# Designing a minibinder for a Planctomycetota ACT domain-containing protein

The site on this ACT domain-containing protein from Planctomycetota poses a problem of mixed chemistry. Its strands set hydrophobic and aromatic side chains among histidines and charged groups, and the neighbouring loops are largely polar. A binder has to cover the greasy parts without leaving polar groups buried and unpartnered.

Target sequence: MPNYALLTCTGMDRPGLVASITGVLLECECNIEDSQMSRLGPNFACMLMIRMPEGMVGRQLHEKLATVTGQADLRLHVQDLRPEEAADTRSDRPKQLIHVYGADRKGIVHRISHYLAGYQINITNLHTEVIHHAQPLYVMMIEVEIPPFVDSGKVQDELASIGKEINVVVSMKPKDDARF

Starting binder, with 64 residues and two helices: MPRGRKLTKRERRIVERRVRGLLRGIRYYLDIADKYPDEDGEEAWKLAIELAAEYIEYKALLNQ

Backbone model:
Amino acid sequence: MPNYALLTCTGMDRPGLVASITGVLLECECNIEDSQMSRLGPNFACMLMIRMPEGMVGRQLHEKLATVTGQADLRLHVQDLRPEEAADTRSDRPKQLIHVYGADRKGIVHRISHYLAGYQINITNLHTEVIHHAQPLYVMMIEVEIPPFVDSGKVQDELASIGKEINVVVSMKPKDDARF
Amino acid sequence: MPRGRKLTKRERRIVERRVRGLLRGIRYYLDIADKYPDEDGEEAWKLAIELAAEYIEYKALLNQ
């Protein structure tokens, strides 16, 4: 029975970093089952779900990666996963987008995320940006999955009320696929 | 959202061009909203918001 691990890695982004990590994985006969990689400014972060050969555990994989992490000044963590933690739980459920617009105001993300948690609404993506102008425009997109037992119309109305309370514009709409 | 669908290089260039155009439009309407305190300025603000909604959605595609 194969063993699974979650590899997380952070540090300064540089050319060849992914190739170095994946080279070690190949030498260990590991497969990447799922991945998420991101860059924020000069910083690199990734999460890899890895299927290891029978008998291998995450500590052994971590030791093999030590050369890459030492030379690249990376922070690396390897976590052994139980079978249920490695399961594919991706949903085909339609997603909704919550947009927030207004002045640069503290606490908006907390206020909205706290409200959503009360309905067990999962946040699947969060993107924030300030559009710089004479008066800056704060723009936020929160992608959510609304459970079937939750009335999305009620959520939309309550989010609009929260927007009035904190002096921002809040709206919600279905997420569409990208078109080219 | 189908996680993991990557943009092709051609698709990425199209999205980048669209993002730049949307940003120019947002700034254009923000300038109008700043200049005119009346109904025309309020309408410009609403248009800027509509463009900003499209902008951030396209911008998010570039982070995948």
């Amino acid at each position: 029975m194969p063993n699974y691990a979650l590899l997380t890695c952070t540090g300064m982004d540089r050319p060849g970093l992914v190739a170095s990590i994946t080279g070690v994985l190949l030498e260990c006969e590991c497969n990447i089952e799922d991945s998420q990689m991101s860059r924020l400014g000069p910083n690199f972060a990734c999460m890899l779900m890895i299927r290891m050969p029978e008998g291998m555990v995450g500590r052994q994989l971590h030791e093999k990666l030590a050369t890459v992490t030492g030379q690249a000044d990376l922070r690396l963590h390897v976590q052994d996963l139980r079978p249920e933690e490695a399961a594919d739980t991706r949903s085909d459920r339609p997603k909704q987008l919550i947009h927030v617009y207004g002045a640069d105001r503290k606490g908006i993300v907390h206020r909205i995320s706290h409200y959503l948690a009360g309905y067990q609404i999962n946040i699947t993506n969060l993107h924030t940006e300030v559009i710089h102008h004479a008066q800056p425009l704060y723009v936020m997109m929160i992608e959510v999955e609304i459970p079937p037992f939750v009335d999305s119309g009620k959520v939309q109305d309550e989010l609009a009320s929260i927007g009035k309370e904190i002096n921002v514009v809040v709206s919600m709409k279905p997420k569409d696929d990208a078109r080219f | 959202m189908p996680r993991g669908r990557k943009l092709t290089k051609r698709e990425r260039r199209i999205v980048e061009r669209r993002v730049r155009g949307l940003l120019r439009g947002i700034r254009y309407y923000l300038d109008i909203a700043d200049k005119y305190p009346d109904e025309d300025g309020e309408e410009a603000w609403k248009l800027a918001i509509e463009l900003a909604a499209e902008y951030i959605e396209y911008k998010a595609l570039l982070n995948q």

Every structure and every effect on binding described here comes from computation, with no experiment behind it.

In the starting model, the binder's second helix lies across the target's strands, from Y101 to E129 and M141. The first helix reaches target I131 and H133 at one end and the terminal F180 at the other. Each round edits the reference, meaning the best design so far, and edited positions always belong to the binder.

## 1. Positions 23 and 31

The variant with L to F at position 23 and D to A at position 31 is predicted to bind the target about as well as the reference. Both sit in the first helix. F23 rests against target I131 as the leucine does, while A31 gives up the aspartate's hydrogen bond to target H133. Either both edits matter little or they offset each other. Neither is kept.

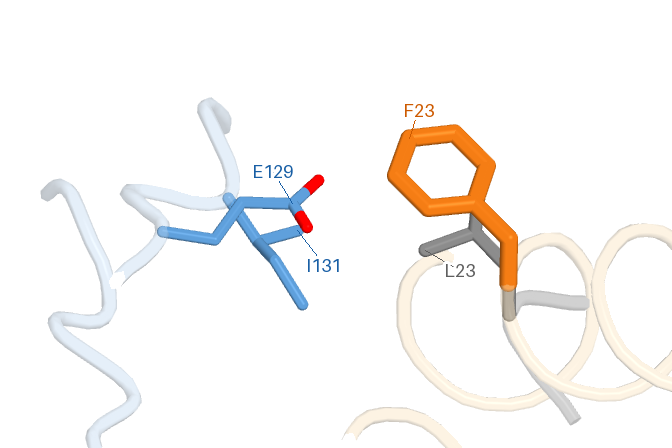
L to F at position 23 beside target E129 and I131, with the old side chain gray, the new one orange and target residues blue. These views use one predicted model apiece and draw its polar contacts as dashes; only those that persist from model to model count as bonds in the text.

## 2. Positions 1 and 49

M to P at position 1 with I to N at position 49, against the reference: about equivalent in predicted binding. The first residue only grazes the target in either form. In the second helix, I49 touches target Y101 and L137, whereas the polar N49 keeps only Y101. Small contact gains along that helix may compensate. The reference stands.

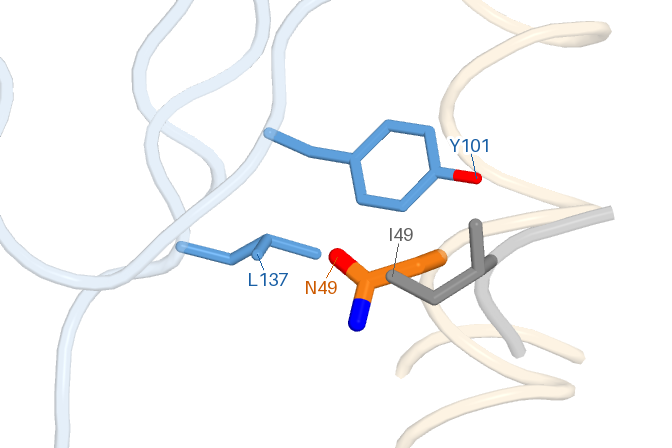
I to N at position 49, with target Y101 and L137.

## 3. Positions 11 and 56

Benchmarked against the reference, the variant with E to I at position 11 and I to A at position 56 ranks lower for predicted binding. In the reference, first-helix E11 lies against target F180, and second-helix I56 nestles among target H127, V139, M140 and M141. Alanine would leave that patch underfilled, but the variant has no reliable pose and either edit could be responsible. Both are dropped.

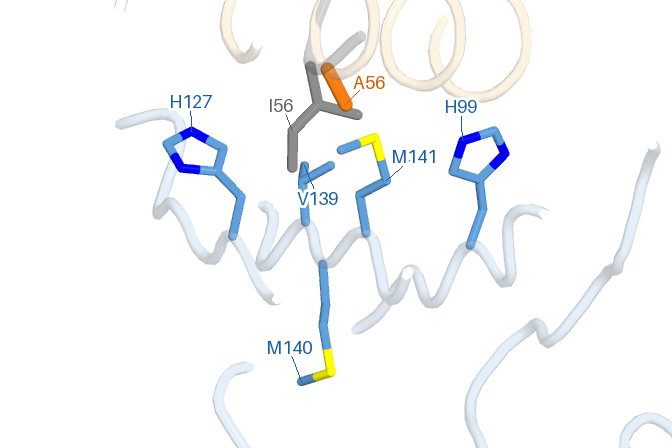
I to A at position 56, overlaid on the earlier pose, with target H127, V139, M140 and M141.

## 4. Position 30

After L to Y at position 30, the predicted affinity for the target is lower. L30, late in the first helix, leans on H133 in a target loop. The tyrosine variant cannot be placed with confidence, and its larger, rigid ring may fit poorly against this loop. Leucine stays.

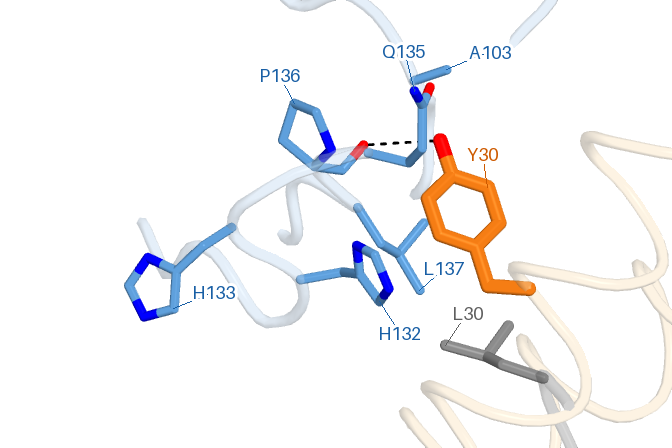
L to Y at position 30, with target H132, H133, Q135 and L137.

## 5. Position 30

If the binder takes L to N at position 30, its complex is expected to form far less readily. Again the pose is uncertain. Asparagine is close to leucine in size but offers target H133 a polar amide in place of hydrocarbon. Together with the tyrosine result, this suggests a preference for a medium-sized, nonpolar side chain, and L30 remains.

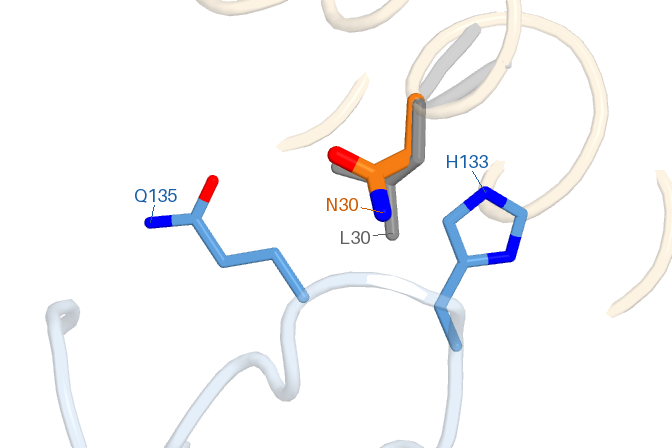
L to N at position 30, overlaid on the earlier pose, with target H133 and Q135.

## 6. Positions 27 and 49

The variant with R to K at position 27 and I to M at position 49 is predicted to bind the target better. In the first helix, K27 loses the arginine's hydrogen bond to the backbone of target H132 and only brushes that loop. M49 keeps the isoleucine's contacts with target Y101 and L137, while binder I56 extends to target T128 and E129. Flexible methionine may let the second helix settle more closely, though the edits are not tested separately. Both enter the reference.

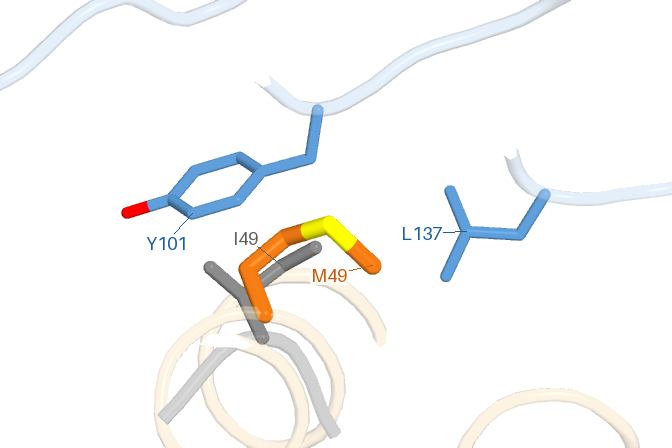
I to M at position 49, with target Y101 and L137.

## 7. Positions 2 and 57

P to F at position 2 with E to W at position 57, against the reference: weaker in prediction. P2, in the N-terminal loop, has no lasting target contact. Second-helix E57 lies against target L97, H99 and M141, hydrogen bonds to H99 and forms a salt bridge with K173. Tryptophan removes the charge and adds considerable bulk, a plausible cause, but no dependable pose emerges to confirm it. Neither edit is kept.

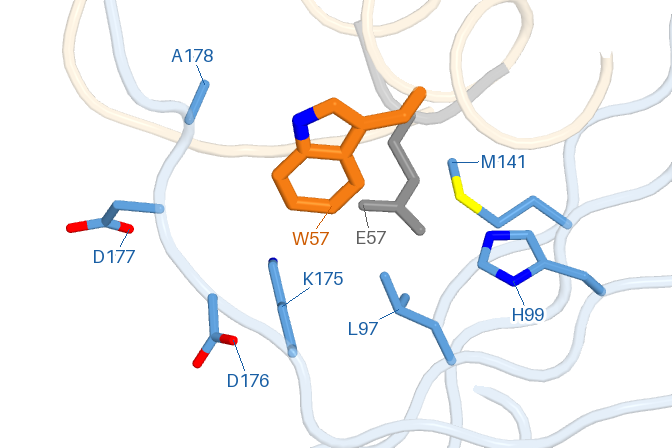
E to W at position 57, with target L97, H99, M141 and K175 to A178.

## 8. Positions 3 and 59

Benchmarked against the reference, the variant with R to Y at position 3 and K to E at position 59 ranks lower for predicted binding. Y3, in the N-terminal loop, removes a positive charge near target R90 and hardly meets that residue. In the second helix, E59 gains a hydrogen bond to target H127 but replaces the lysine's salt bridge to target E129 with two neighbouring negative charges. That repulsion is the likelier cost. The reference is unchanged.

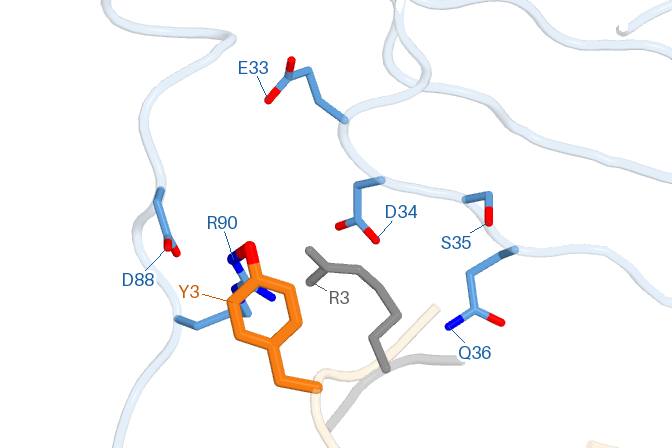
R to Y at position 3, with target D88, R90 and E33 to Q36.

## 9. Positions 11 and 57

After E to Q at position 11 and E to A at position 57, the predicted affinity is far lower. The model finds no trustworthy placement. Glutamine keeps the shape of the residue beside target F180 but removes its charge. Alanine can neither reach target H99 and K173 nor cover L97 and M141 as glutamate does. The two effects cannot be separated, and both edits are discarded.

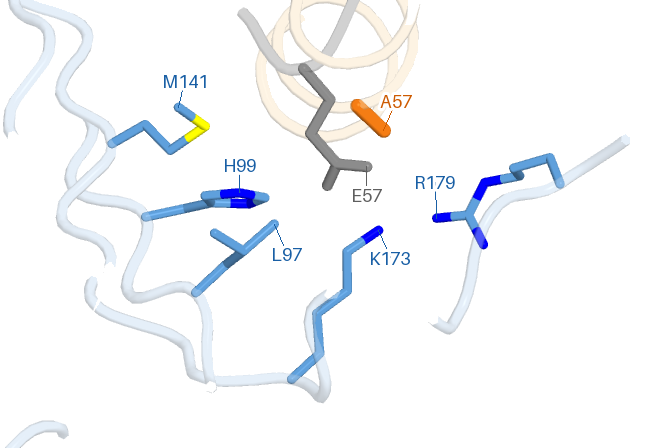
E to A at position 57, with target L97, H99, M141 and K173.

## 10. Positions 3 and 57

If the binder takes R to Q at position 3 and E to Y at position 57, its complex is expected to form more readily. Q3 removes the like charge near target R90 and makes no consistent contact. Y57 gives up the glutamate's bonds to target H99 and K173, but sits against M141 and A178 and hydrogen bonds to the backbone of D176 and A178. Tyrosine seems to link the target's strands to its tail, although charge relief may also contribute. Both edits carry forward.

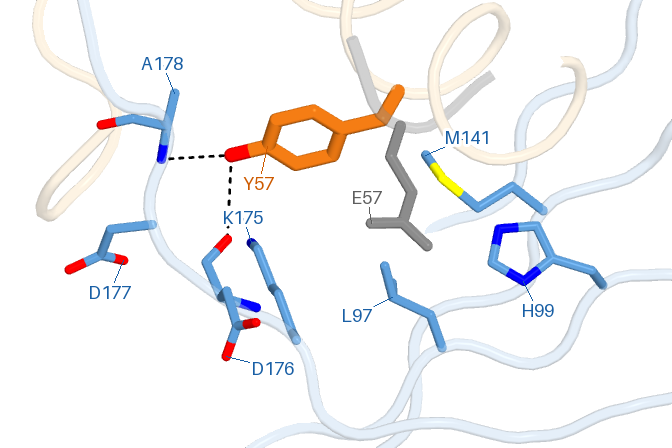
E to Y at position 57, with target H99, M141, D176 and A178.

## 11. Positions 26 and 57

The variant with I to M at position 26 and Y to M at position 57 is predicted to bind far worse. Its pose is unresolved. Methionine at 57 has no hydroxyl for the backbone of the target's tail, and at 26 it replaces a branched first-helix side chain that rests on target I131. Either loss could matter, and the reference keeps I26 and Y57.

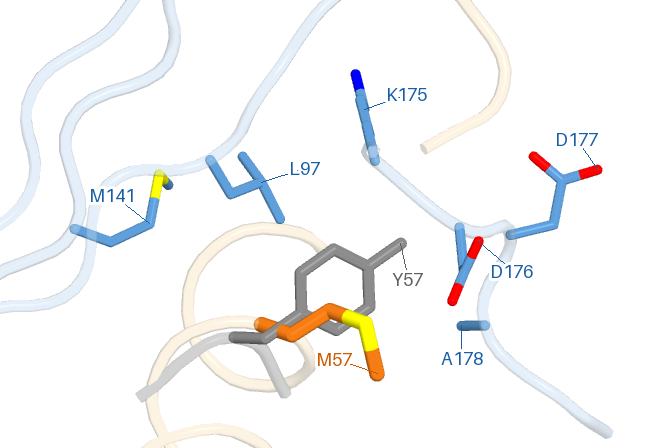
Y to M at position 57, with target M141, D176 and A178.

## 12. Position 15

V to A at position 15, against the reference: stronger in prediction. This first-helix residue goes from firm to glancing contact with target F180. Binder Y58 gains a hydrogen bond to the backbone of target R179, while binder K59 loses its salt bridge to target E129. The smaller side chain may give the tail room to settle, and alanine also favors helix formation. A15 joins the reference.

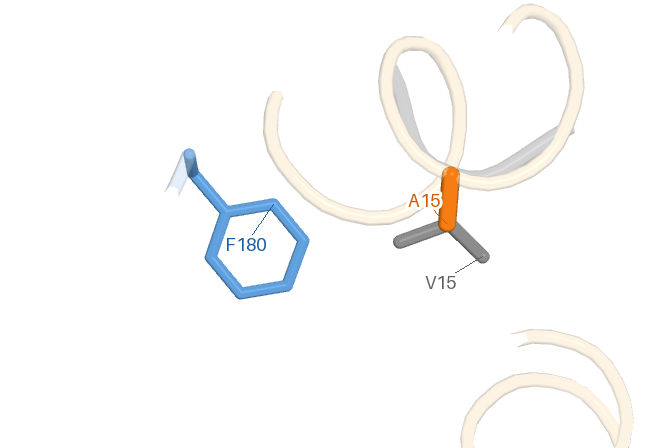
V to A at position 15, with target F180.

## 13. Position 59

Benchmarked against the reference, the variant with K to M at position 59 ranks far lower for predicted binding. No convincing pose is found. K59 still lies against target E129, even without a formal salt bridge, and methionine offers similar length with no charge. Since the variant carrying glutamate here also fares worse, a positive charge near E129 probably helps. Lysine stays.

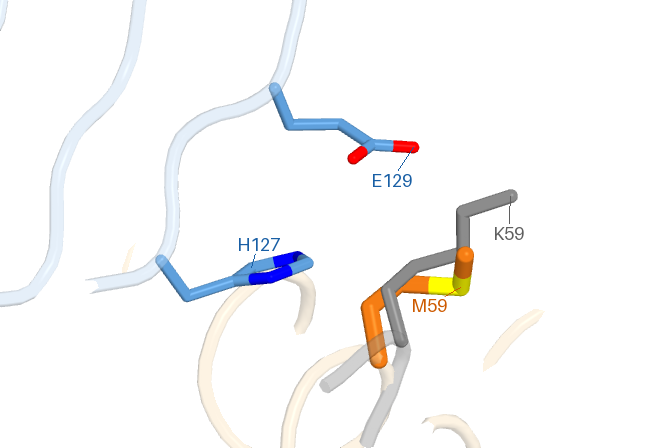
K to M at position 59, with target H127 and E129.

## 14. Positions 14 and 57

After I to A at position 14 and Y to E at position 57, the predicted affinity is lower. First-helix A14 still touches target F180, as the isoleucine does. E57 recovers its bonds to target H99 and K173 but loses the tyrosine's hold on D176 and A178, and binder R18 no longer hydrogen bonds to the backbone of target R179. A looser grip on the tail fits the result, though either edit could contribute. Neither is kept.

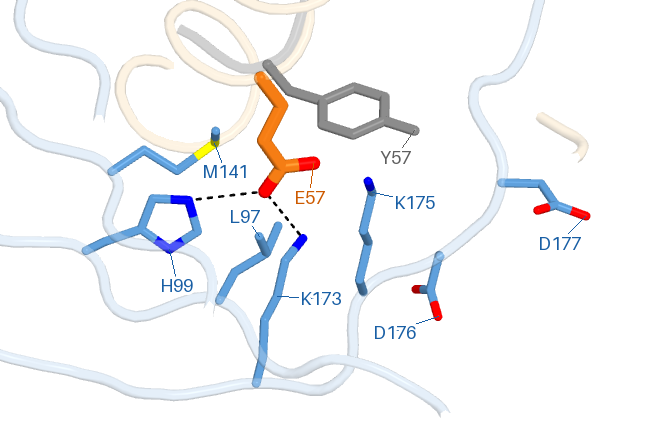
Y to E at position 57, with target H99, M141, K173 and D176.

## 15. Positions 52 and 57

If the binder takes A to E at position 52 and Y to F at position 57, its complex is expected to form far less readily. The placement is again unreliable. Second-helix A52 fits against target Y101 and V139, where glutamate would push a larger, charged group onto a hydrophobic surface. F57 keeps the ring but lacks the hydroxyl for the tail's backbone. Both are plausible liabilities, and both are dropped.

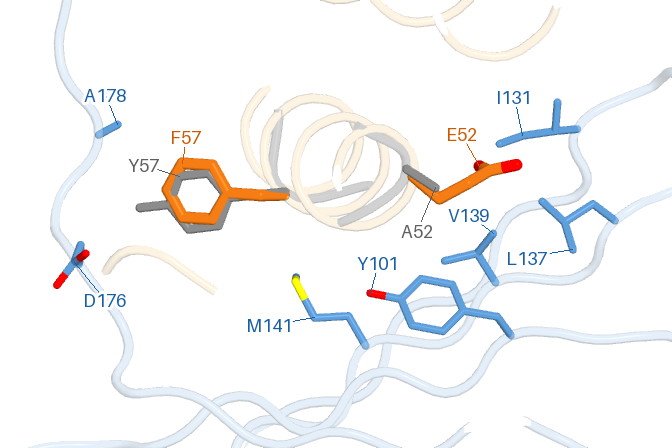
A to E at position 52 and Y to F at position 57, overlaid on the earlier pose, with target Y101, V139, M141, D176 and A178.

## 16. Positions 2 and 19

The variant with P to F at position 2 and V to A at position 19 is predicted to bind the target better. Where proline only skims target K175, F2 lies against N125, M141, E143 and K175 and makes a backbone hydrogen bond to K175. Binder Y57 also gains contact with target L97 and K175. Position 19, in the first helix, stays clear of the target, so the contacts point to F2 without isolating it. The same edit fares worse alongside W57 in round 7, which suggests that its surroundings matter. Both edits enter the reference.

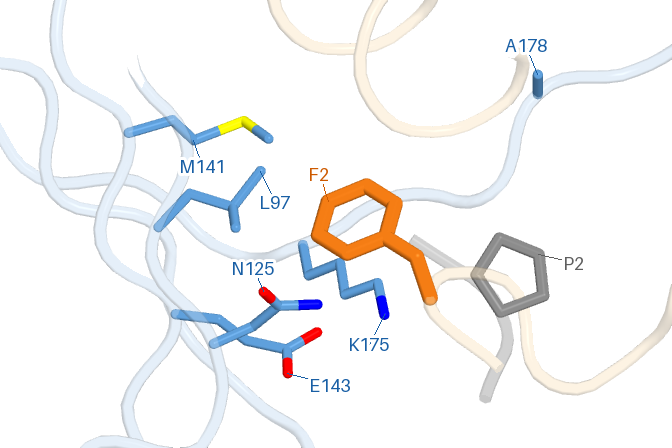
P to F at position 2, with target N125, M141, E143 and K175.

## 17. Position 11

E to L at position 11, against the reference: far weaker in prediction. L11 loses the glutamate's contact with target F180, and binder F2 comes away from target N125, M141 and E143. The contacts do not explain this distant effect. Glutamate may help organize the binder's arginine- and lysine-rich N-terminal region, which would also fit the poorer variants carrying isoleucine or glutamine here. E11 stays.

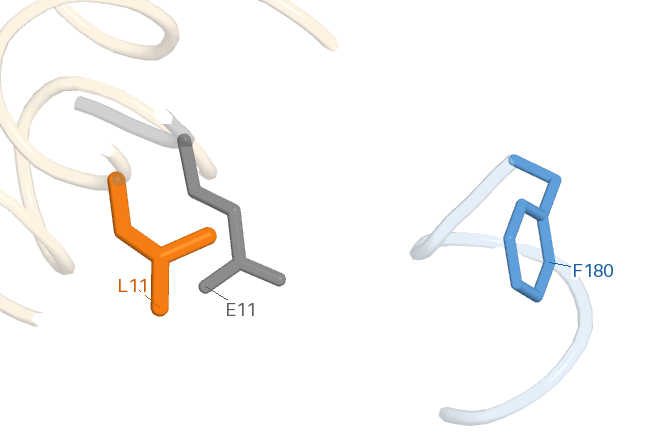
E to L at position 11, with target F180.

## What this target wants

The best design comes from round 16 and is predicted to bind far better than the start, with a confidently modelled interface. It carries F2, Q3, A15, A19, K27, M49 and Y57.

Final sequence: MFQGRKLTKRERRIAERRARGLLRGIKYYLDIADKYPDEDGEEAWKLAMELAAEYIYYKALLNQ

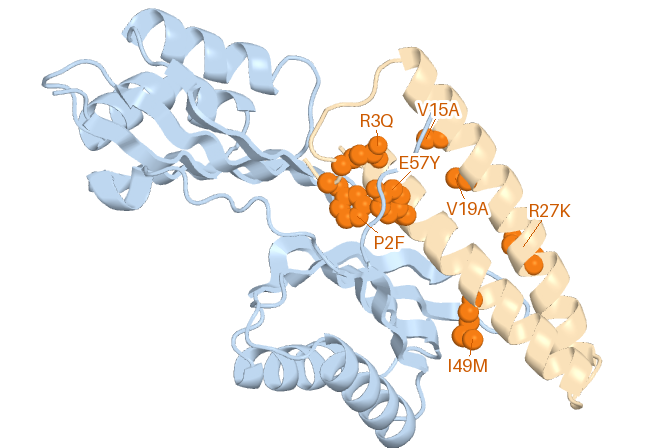
The final complex, with the target pale blue, the binder pale orange and side chains that differ from the start as orange spheres.

On the target's strands, the predictions favor a mostly hydrophobic second helix: binder M49 and a small A52 against Y101, and I56 over V139 to M141. In the first helix, binder L23 and I26 cover target I131, and L30 meets H133. Position 59 appears to need a positive charge beside target E129.

At the target's tail, the predictions favor tyrosine at 57, offering a ring to M141 and a hydroxyl to the backbone, with phenylalanine at 2 and a neutral Q3 nearby. Around target F180, they favor alanine at 15 and glutamate at 11.

The clearest things to avoid, each predicted to weaken binding on its own, are tyrosine or asparagine at 30, methionine at 59 and leucine at 11. Paired edits also argue, less directly, against shrinking 56, charging 52, making 59 acidic or replacing Y57.